# A nanobody against Helicobacter ribosome-binding factor A

The starting design was a 120-residue nanobody (VHH) modelled on a mostly helical face of Helicobacter ribosome-binding factor A. No binding was measured: all structures and effects come from computational prediction. Numbering is sequential along each chain, not an antibody scheme.

Target: MNIKQQRTESMLQEILSGALSQLNDTQINSLSITDVKCSKGKQSAEVFIEATDISPNERKLIVQKLNKAQGILKDYILSSTQWFRAPNLRFSFDDSLKNANTLDSIFAQIAKEKSSKN

Starting design: QVKLQQSGGGLVQPGGSLRLSCAASESSFKFPPMGWYRQAPGNQRELVATIGYYGRIKYADSVKGRFTISRDNAKNTVYLQMNNLEPGDTAVYYCNLSVLAGLTGYAQYWGQGTQVTVSS

Folding the sequences together gives this model.
Amino acid sequence: MNIKQQRTESMLQEILSGALSQLNDTQINSLSITDVKCSKGKQSAEVFIEATDISPNERKLIVQKLNKAQGILKDYILSSTQWFRAPNLRFSFDDSLKNANTLDSIFAQIAKEKSSKN
Amino acid sequence: QVKLQQSGGGLVQPGGSLRLSCAASESSFKFPPMGWYRQAPGNQRELVATIGYYGRIKYADSVKGRFTISRDNAKNTVYLQMNNLEPGDTAVYYCNLSVLAGLTGYAQYWGQGTQVTVSS
Repeated sequence: MNIKQQRTESMLQEILSGALSQLNDTQINSLSITDVKCSKGKQSAEVFIEATDISPNERKLIVQKLNKAQGILKDYILSSTQWFRAPNLRFSFDDSLKNANTLDSIFAQIAKEKSSKN
Repeated sequence: QVKLQQSGGGLVQPGGSLRLSCAASESSFKFPPMGWYRQAPGNQRELVATIGYYGRIKYADSVKGRFTISRDNAKNTVYLQMNNLEPGDTAVYYCNLSVLAGLTGYAQYWGQGTQVTVSS
């Protein structure tokens, strides 16, 4: 992964976090984006959303709403950047923080005498 | 909510110049485009220029080459430099901030408006 791709992904994360926070939908405007992974050439982007305290049924509804907002989110990206084209957006939930906290608890208990901040 | 405070405007002779400013009172809407619209008596409000956070600019055809929009992101302030003004530019100029609302639309915040009059 090169510096230009990392910069694009960071920019998308900032822009999309701002966009979601503006939407007049309390289920959407409280979401946290944890990461964005963009294809080369900005053809598509996968947007990862923090899953903590979001049930599987809520996740389905949220993804449906986000897919419905695809067009306006792409327009927001274009209006914010000098890009000719916005990537197609794919939304996924990121359970890694919740799972990592569980594993970190277990490993911290085992490795207590180490100063491990994993 | 955000407040848009405009400054500038006034009376000018044809060929003259004016500079408009518009400051947003809060930074909570950092990335949305900002811009300028104008409304002459008897007309609908029309786009003059917009500018995105990272510099995407759009102008109405009638002002291209004469007007320049710019943005100071640190001050949440947008500017419109108006050169070579013509009587047809006479209007109330409104600062605008477009934010996402609902899943398919935008909400608009407007400044108070400032009169620009170009009289021969």

CDR1 lay across the target's E14, I15, Q22 and Y76. CDR2 met M11, E14, I15 and the stretch from L78 to W83, where a helix runs into a loop. CDR3 covered a hydrophobic patch around the target's L23 and I72 and reached toward K65.

## The hydrophobic patch and its surroundings

Round 1 made L100I/A101P/L103F in CDR3. L100 had rested on the target's A19, L23, I72 and Y76, with a backbone hydrogen bond to Q22; A101 had grazed N24, and L103 had lain against K65, K68 and A69. The variant underperformed the start in silico and could not be placed reliably. Altered side-chain shapes or a proline-stiffened loop may have spoiled the fit.

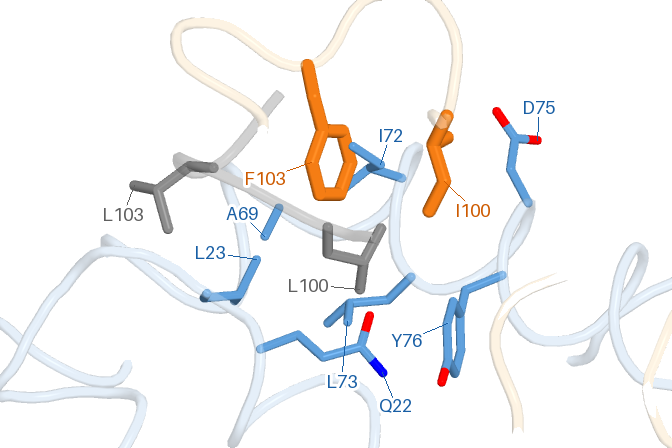
L100I and L103F overlaid on the earlier pose, with old side chains gray, new ones orange and target residues, including L23, A69 and I72, blue. Only one of the repeated predictions is pictured each time, with dashes for its possible hydrogen bonds; a bond that most other predictions lack is treated as absent in the text.

Round 2 combined F29M/R56Y/L100F. F29 had touched the target's Q22, R56 had contacted L78 and S79 and hydrogen-bonded to the L78 and W83 backbone, and L100 had occupied the hydrophobic patch. Binding was predicted to be greatly impaired. No dependable model emerged; phenylalanine might crowd the patch, but the cause was not isolated.

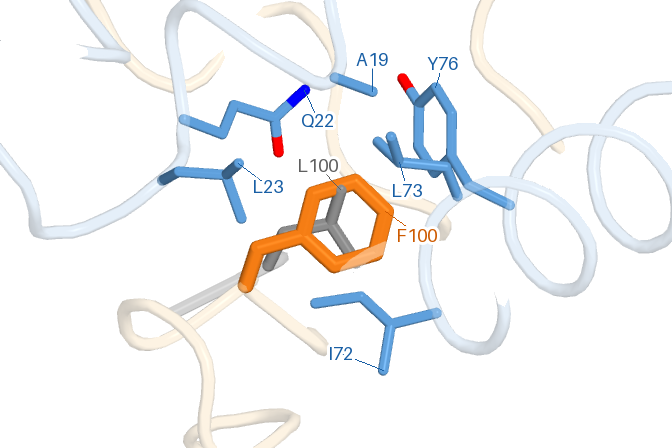
L100F beside the target's A19, L23, I72 and Y76.

## The surface from D75 to W83

Round 3 introduced P32G/R56A/S98R, one mutation per CDR. P32 had leaned on the target's Y76, R56 had reached L78, S79 and W83, and S98 had lacked a stable contact. This variant far outperformed the start in silico and became the working design.

R98 formed a salt bridge with the target's D75, G32 made a backbone hydrogen bond to Y76, and A56 settled against S79, S80 and T81. The binder's G55 also gained a backbone-to-backbone bond with S80, and Y106 a hydrogen bond to D75. Charge pairing and a closer backbone fit plausibly contributed, though no mutation could be credited alone.

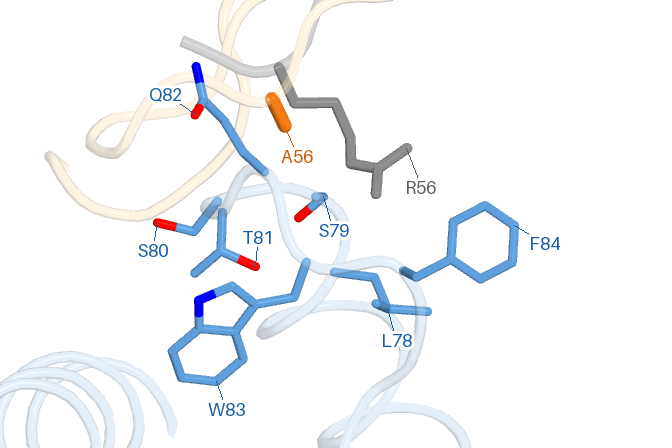
R56A along the target's L78 to F84.

Round 4 tested P33Q in CDR1, where proline had rested on the target's S79. It was expected to hurt considerably. Glutamine only brushed S79, and the binder lost the contacts of F29 with Q22, F31 with I15 and G32 with Y76. CDR1 appeared to have shifted in this model.

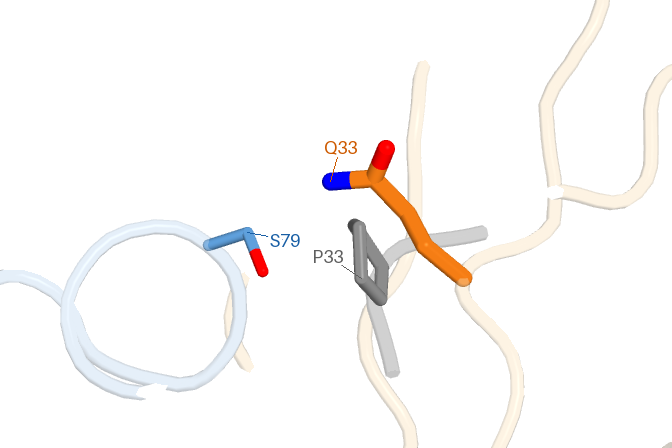
P33Q next to the target's S79.

## The M11–I15 helix and the D75 flank

Round 5 made F31R/Y54D/G102M. F31 had covered the target's E14, I15 and Y76, while G102 had skimmed L23 and N24. Y54 had lain on M11, I15 and T81, hydrogen-bonding to E14 and, backbone to backbone, to S80. The set underperformed badly in silico, leaving the binding mode uncertain. Replacing two rings with charges probably sacrificed hydrophobic packing, and aspartate could repel E14.

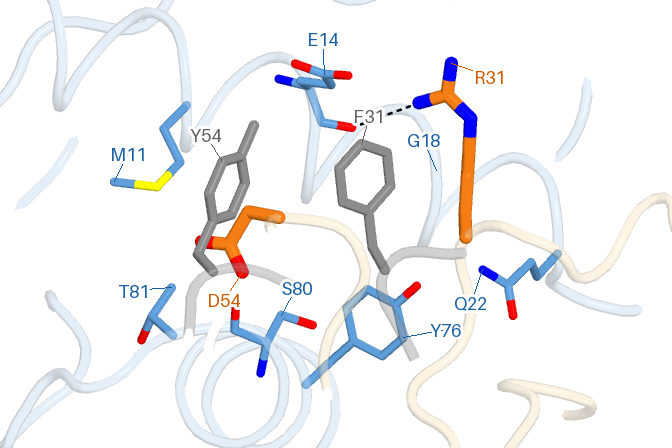
Y54D and F31R near the target's M11, E14, Y76 and S80.

In round 6, Y106K replaced a CDR3 tyrosine that touched the target's I72 and hydrogen-bonded to D75. The prediction was for sharply impaired binding. Lysine retained I72 and formed a salt bridge with D75, yet the binder's G55 and A56 lost their S80 contacts. The added charge pair apparently could not substitute for a rigid, broad ring.

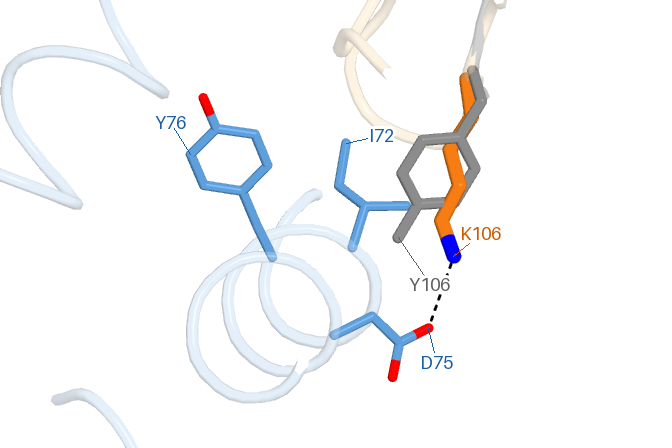
Y106K with the target's I72, D75 and Y76.

## CDR2 and the neighbouring loops

Round 7 was the reversion A56R, at an alanine lying against the target's S79, S80 and T81. It underperformed the working design in silico. Arginine bonded to the backbone of L78, T81 and W83, but the binder's G55–S80 bond and both its links to D75 disappeared. Those losses may have outweighed the gains.

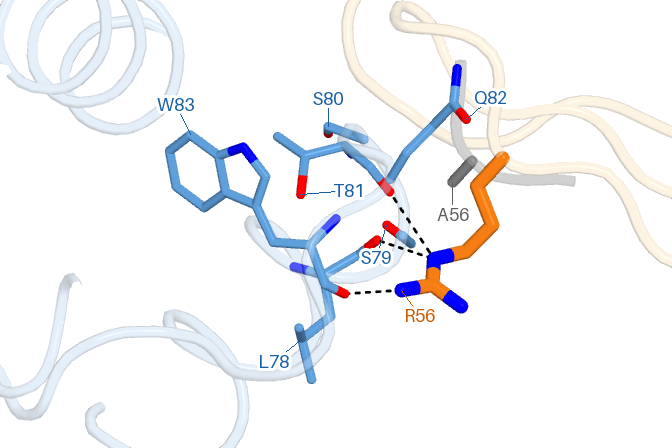
A56R facing the target's L78, T81 and W83.

Round 8 joined F31P/Y53E/L103H. F31 had sat on the target's E14, I15 and Y76, Y53 had grazed S80, and L103 had met K65 and A69. Together they were expected to hurt a great deal. E53 hydrogen-bonded to S80, but P31 held no lasting contact and H103 kept only K65. Lost hydrophobic coverage was a likely contributor.

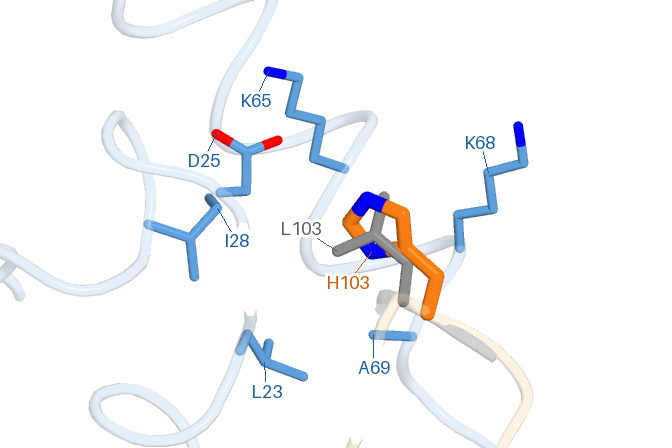
L103H near the target's L23, K65, K68 and A69.

Round 9 made Y54S alone, removing the ring that spanned the target's M11, I15 and T81 and the hydroxyl that reached E14. Binding was predicted to be severely impaired, with no trustworthy pose. Serine is presumably too short for either job.

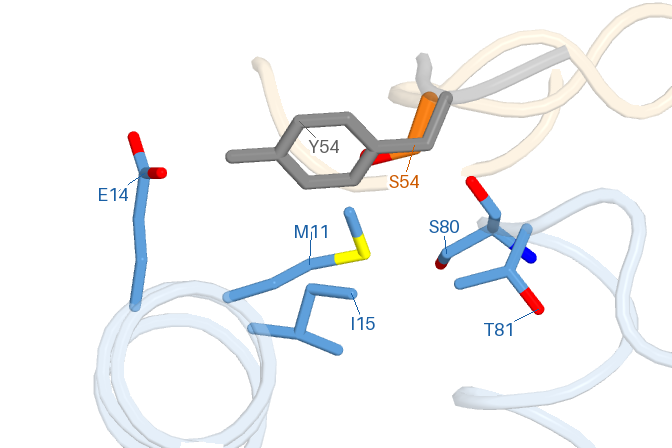
Y54S among the target's M11, E14, I15, S80 and T81.

Round 10, A56G, removed the methyl group nestled against the target's S79 to T81. The mutation was expected to hurt. Glycine made only glancing contact with T81 and Q82, and the binder's G55 lost its S80 bond, suggesting that a side chain here steadied the turn.

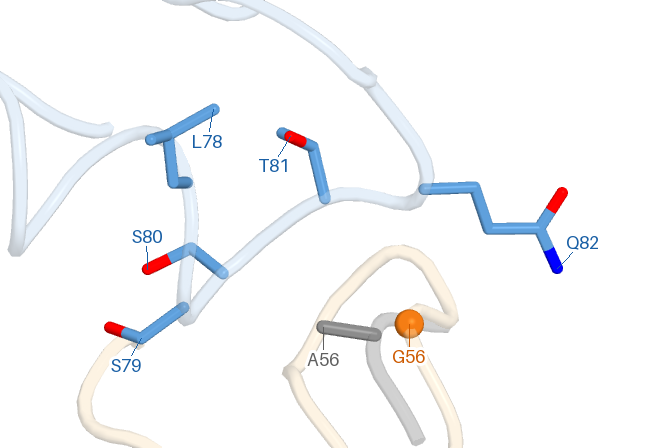
A56G beside the target's S79 to Q82.

Round 11 tried G32S/Y53F/Y106D. G32 had bonded through its backbone to the target's Y76, Y53 had skimmed S80, and Y106 had engaged I72 and D75. In silico, the combination underperformed. S32 added hydrogen bonds to Q22 and Y76 and F53 still skimmed S80, but D106 lost steady contact, perhaps repelled by D75.

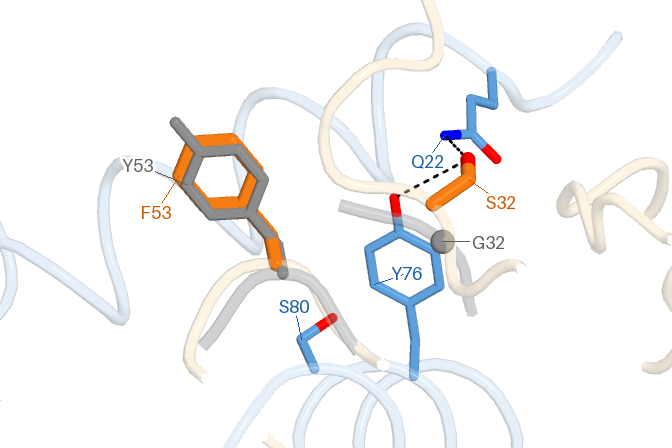
G32S and Y53F near the target's Q22, Y76 and S80.

Round 12 made G52P/G55S/L103A. G52 had lightly touched the target's S79 and S80, G55 had bonded to the S80 backbone, and L103 had rested on K65 and A69. These were predicted to impair binding heavily, and the complex was not modelled with confidence. The CDR2 turn may need backbone angles that glycine adopts most easily.

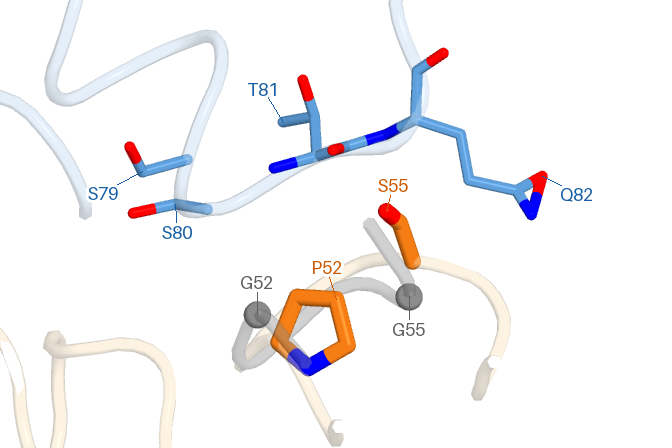
G55S and G52P by the target's S79 to Q82.

Round 13 brought Y54Q/A56L/T104F. Y54 had bridged the target's M11–I15 helix and S80–T81, A56 had adjoined S79 to T81, and T104 had touched K68. The variant underperformed by a wide margin in silico and found no reliable placement. As with serine and aspartate at 54, losing the ring could suffice, though added bulk elsewhere might also matter.

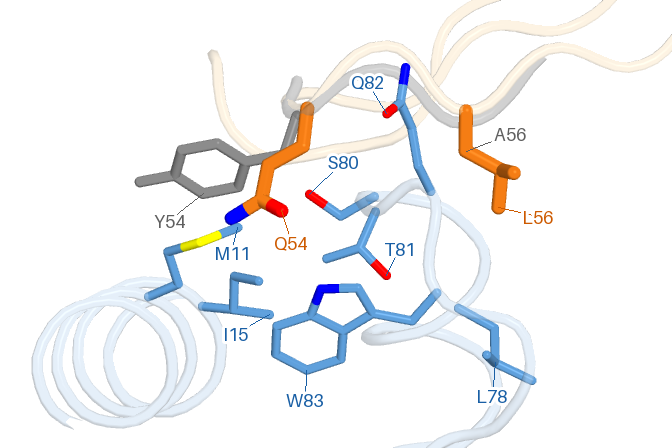
Y54Q and A56L overlaid on the earlier pose, near the target's M11, I15, S80 and T81.

## The CDR3 base and the contacts around S79

Round 14 tested Q108H at the base of CDR3, where glutamine had no persistent target contact. It was predicted to improve binding and joined the working design. Histidine made no steady contact either, so the contacts did not explain the gain.

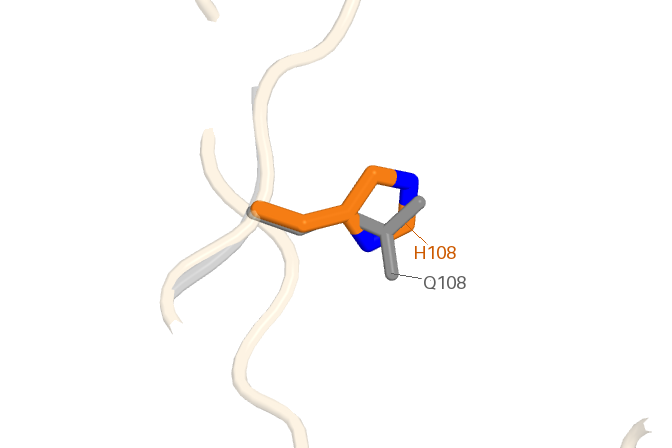
Q108H, with no target residue close enough to draw.

Round 15, Y53Q, changed a CDR2 tyrosine that only grazed the target's S80. It was expected to hurt substantially. Glutamine brushed E14, I15, Y76 and S80, while the binder's F31 lost its packing on the first three. Tyrosine may have been supporting F31, or glutamine may have intruded on its space.

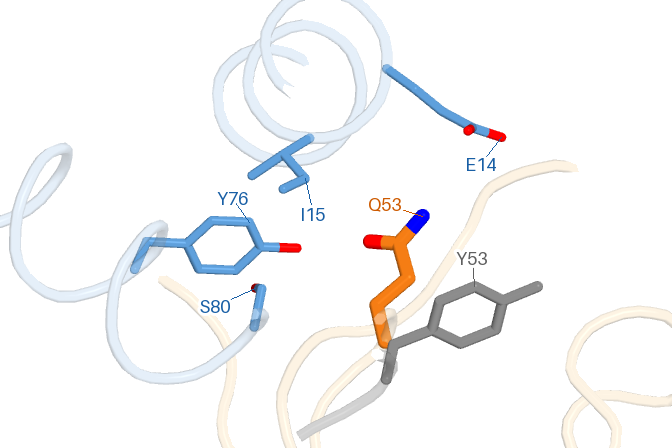
Y53Q near the target's E14, I15, Y76 and S80.

Round 16 repeated A56R with H108 present, again replacing the alanine on the target's S79 to T81. Predicted binding was essentially unchanged, and alanine stayed. Arginine made the same backbone bonds as in round 7 and again cost the G55–S80 bond. This time the links to D75 survived, which may explain the milder result.

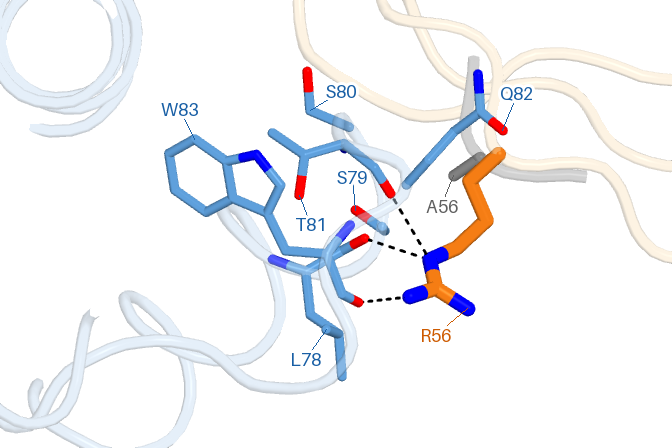
A56R alongside the target's L78 to W83.

Round 17 revisited P33Q, at the proline on the target's S79. This variant outperformed the working design in silico and replaced it. Glutamine stayed against S79, the binder's R98 gained a hydrogen bond to S79, and Y106 gained one to the Y76 backbone. Only H108 distinguished this from round 4, so the effect seemed sensitive to context or to variation between predictions.

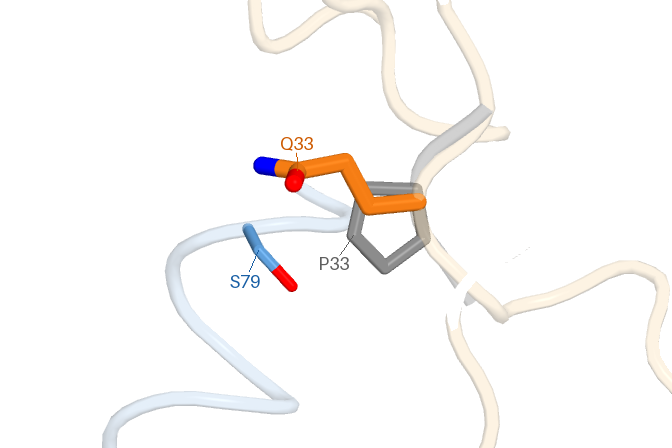
P33Q by the target's S79.

Round 18 tried A56K, where alanine now touched the target's S79 and T81. It was expected neither to help nor to hurt, and was not kept. Lysine bonded to the L78 and W83 backbone, and the binder's K30 paired with E14, but the Q33–S79 contact and Y54–E14 bond were lost. The changes seemed to cancel.

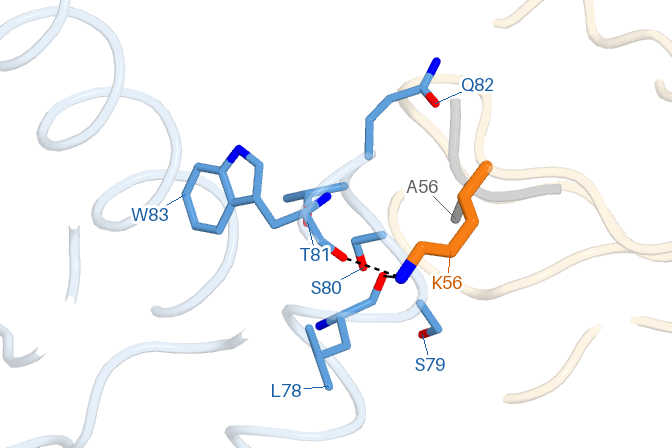
A56K near the target's L78, T81, Q82 and W83.

## The interface as a whole

The best design carried P32G/P33Q/R56A/S98R/Q108H. It far outperformed the start in silico, with a confidently modelled interface.

Final design: QVKLQQSGGGLVQPGGSLRLSCAASESSFKFGQMGWYRQAPGNQRELVATIGYYGAIKYADSVKGRFTISRDNAKNTVYLQMNNLEPGDTAVYYCNLRVLAGLTGYAHYWGQGTQVTVSS

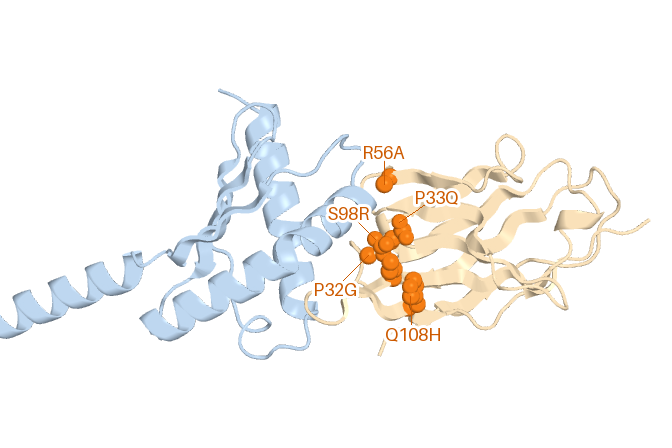
The final complex, with the target pale blue, the binder pale orange and the side chains that differ from the start as orange spheres.

The predictions favored hydrophobic coverage bordered by polar contacts. Binder Y54 supplied a ring for the target's M11 and I15 and a hydroxyl for E14, while Y106 did likewise for I72 and D75. Single substitutions at either position, or at the barely contacting Y53, were strongly disfavored. F31 on I15 and Y76, L100 in the hydrophobic patch and L103 by A69 also looked worth keeping, though they were only mutated in combinations.

Among the polar contacts, the preferred design had R98 paired with the target's D75 and G55 bonded to the S80 backbone. Alanine suited binder position 56: glycine did worse, and long basic residues at best tied. Q33 was favored only alongside H108. Overall, the predictions argued against trading aromatic packing for charge or short polar side chains, even when a new salt bridge or hydrogen bond appeared.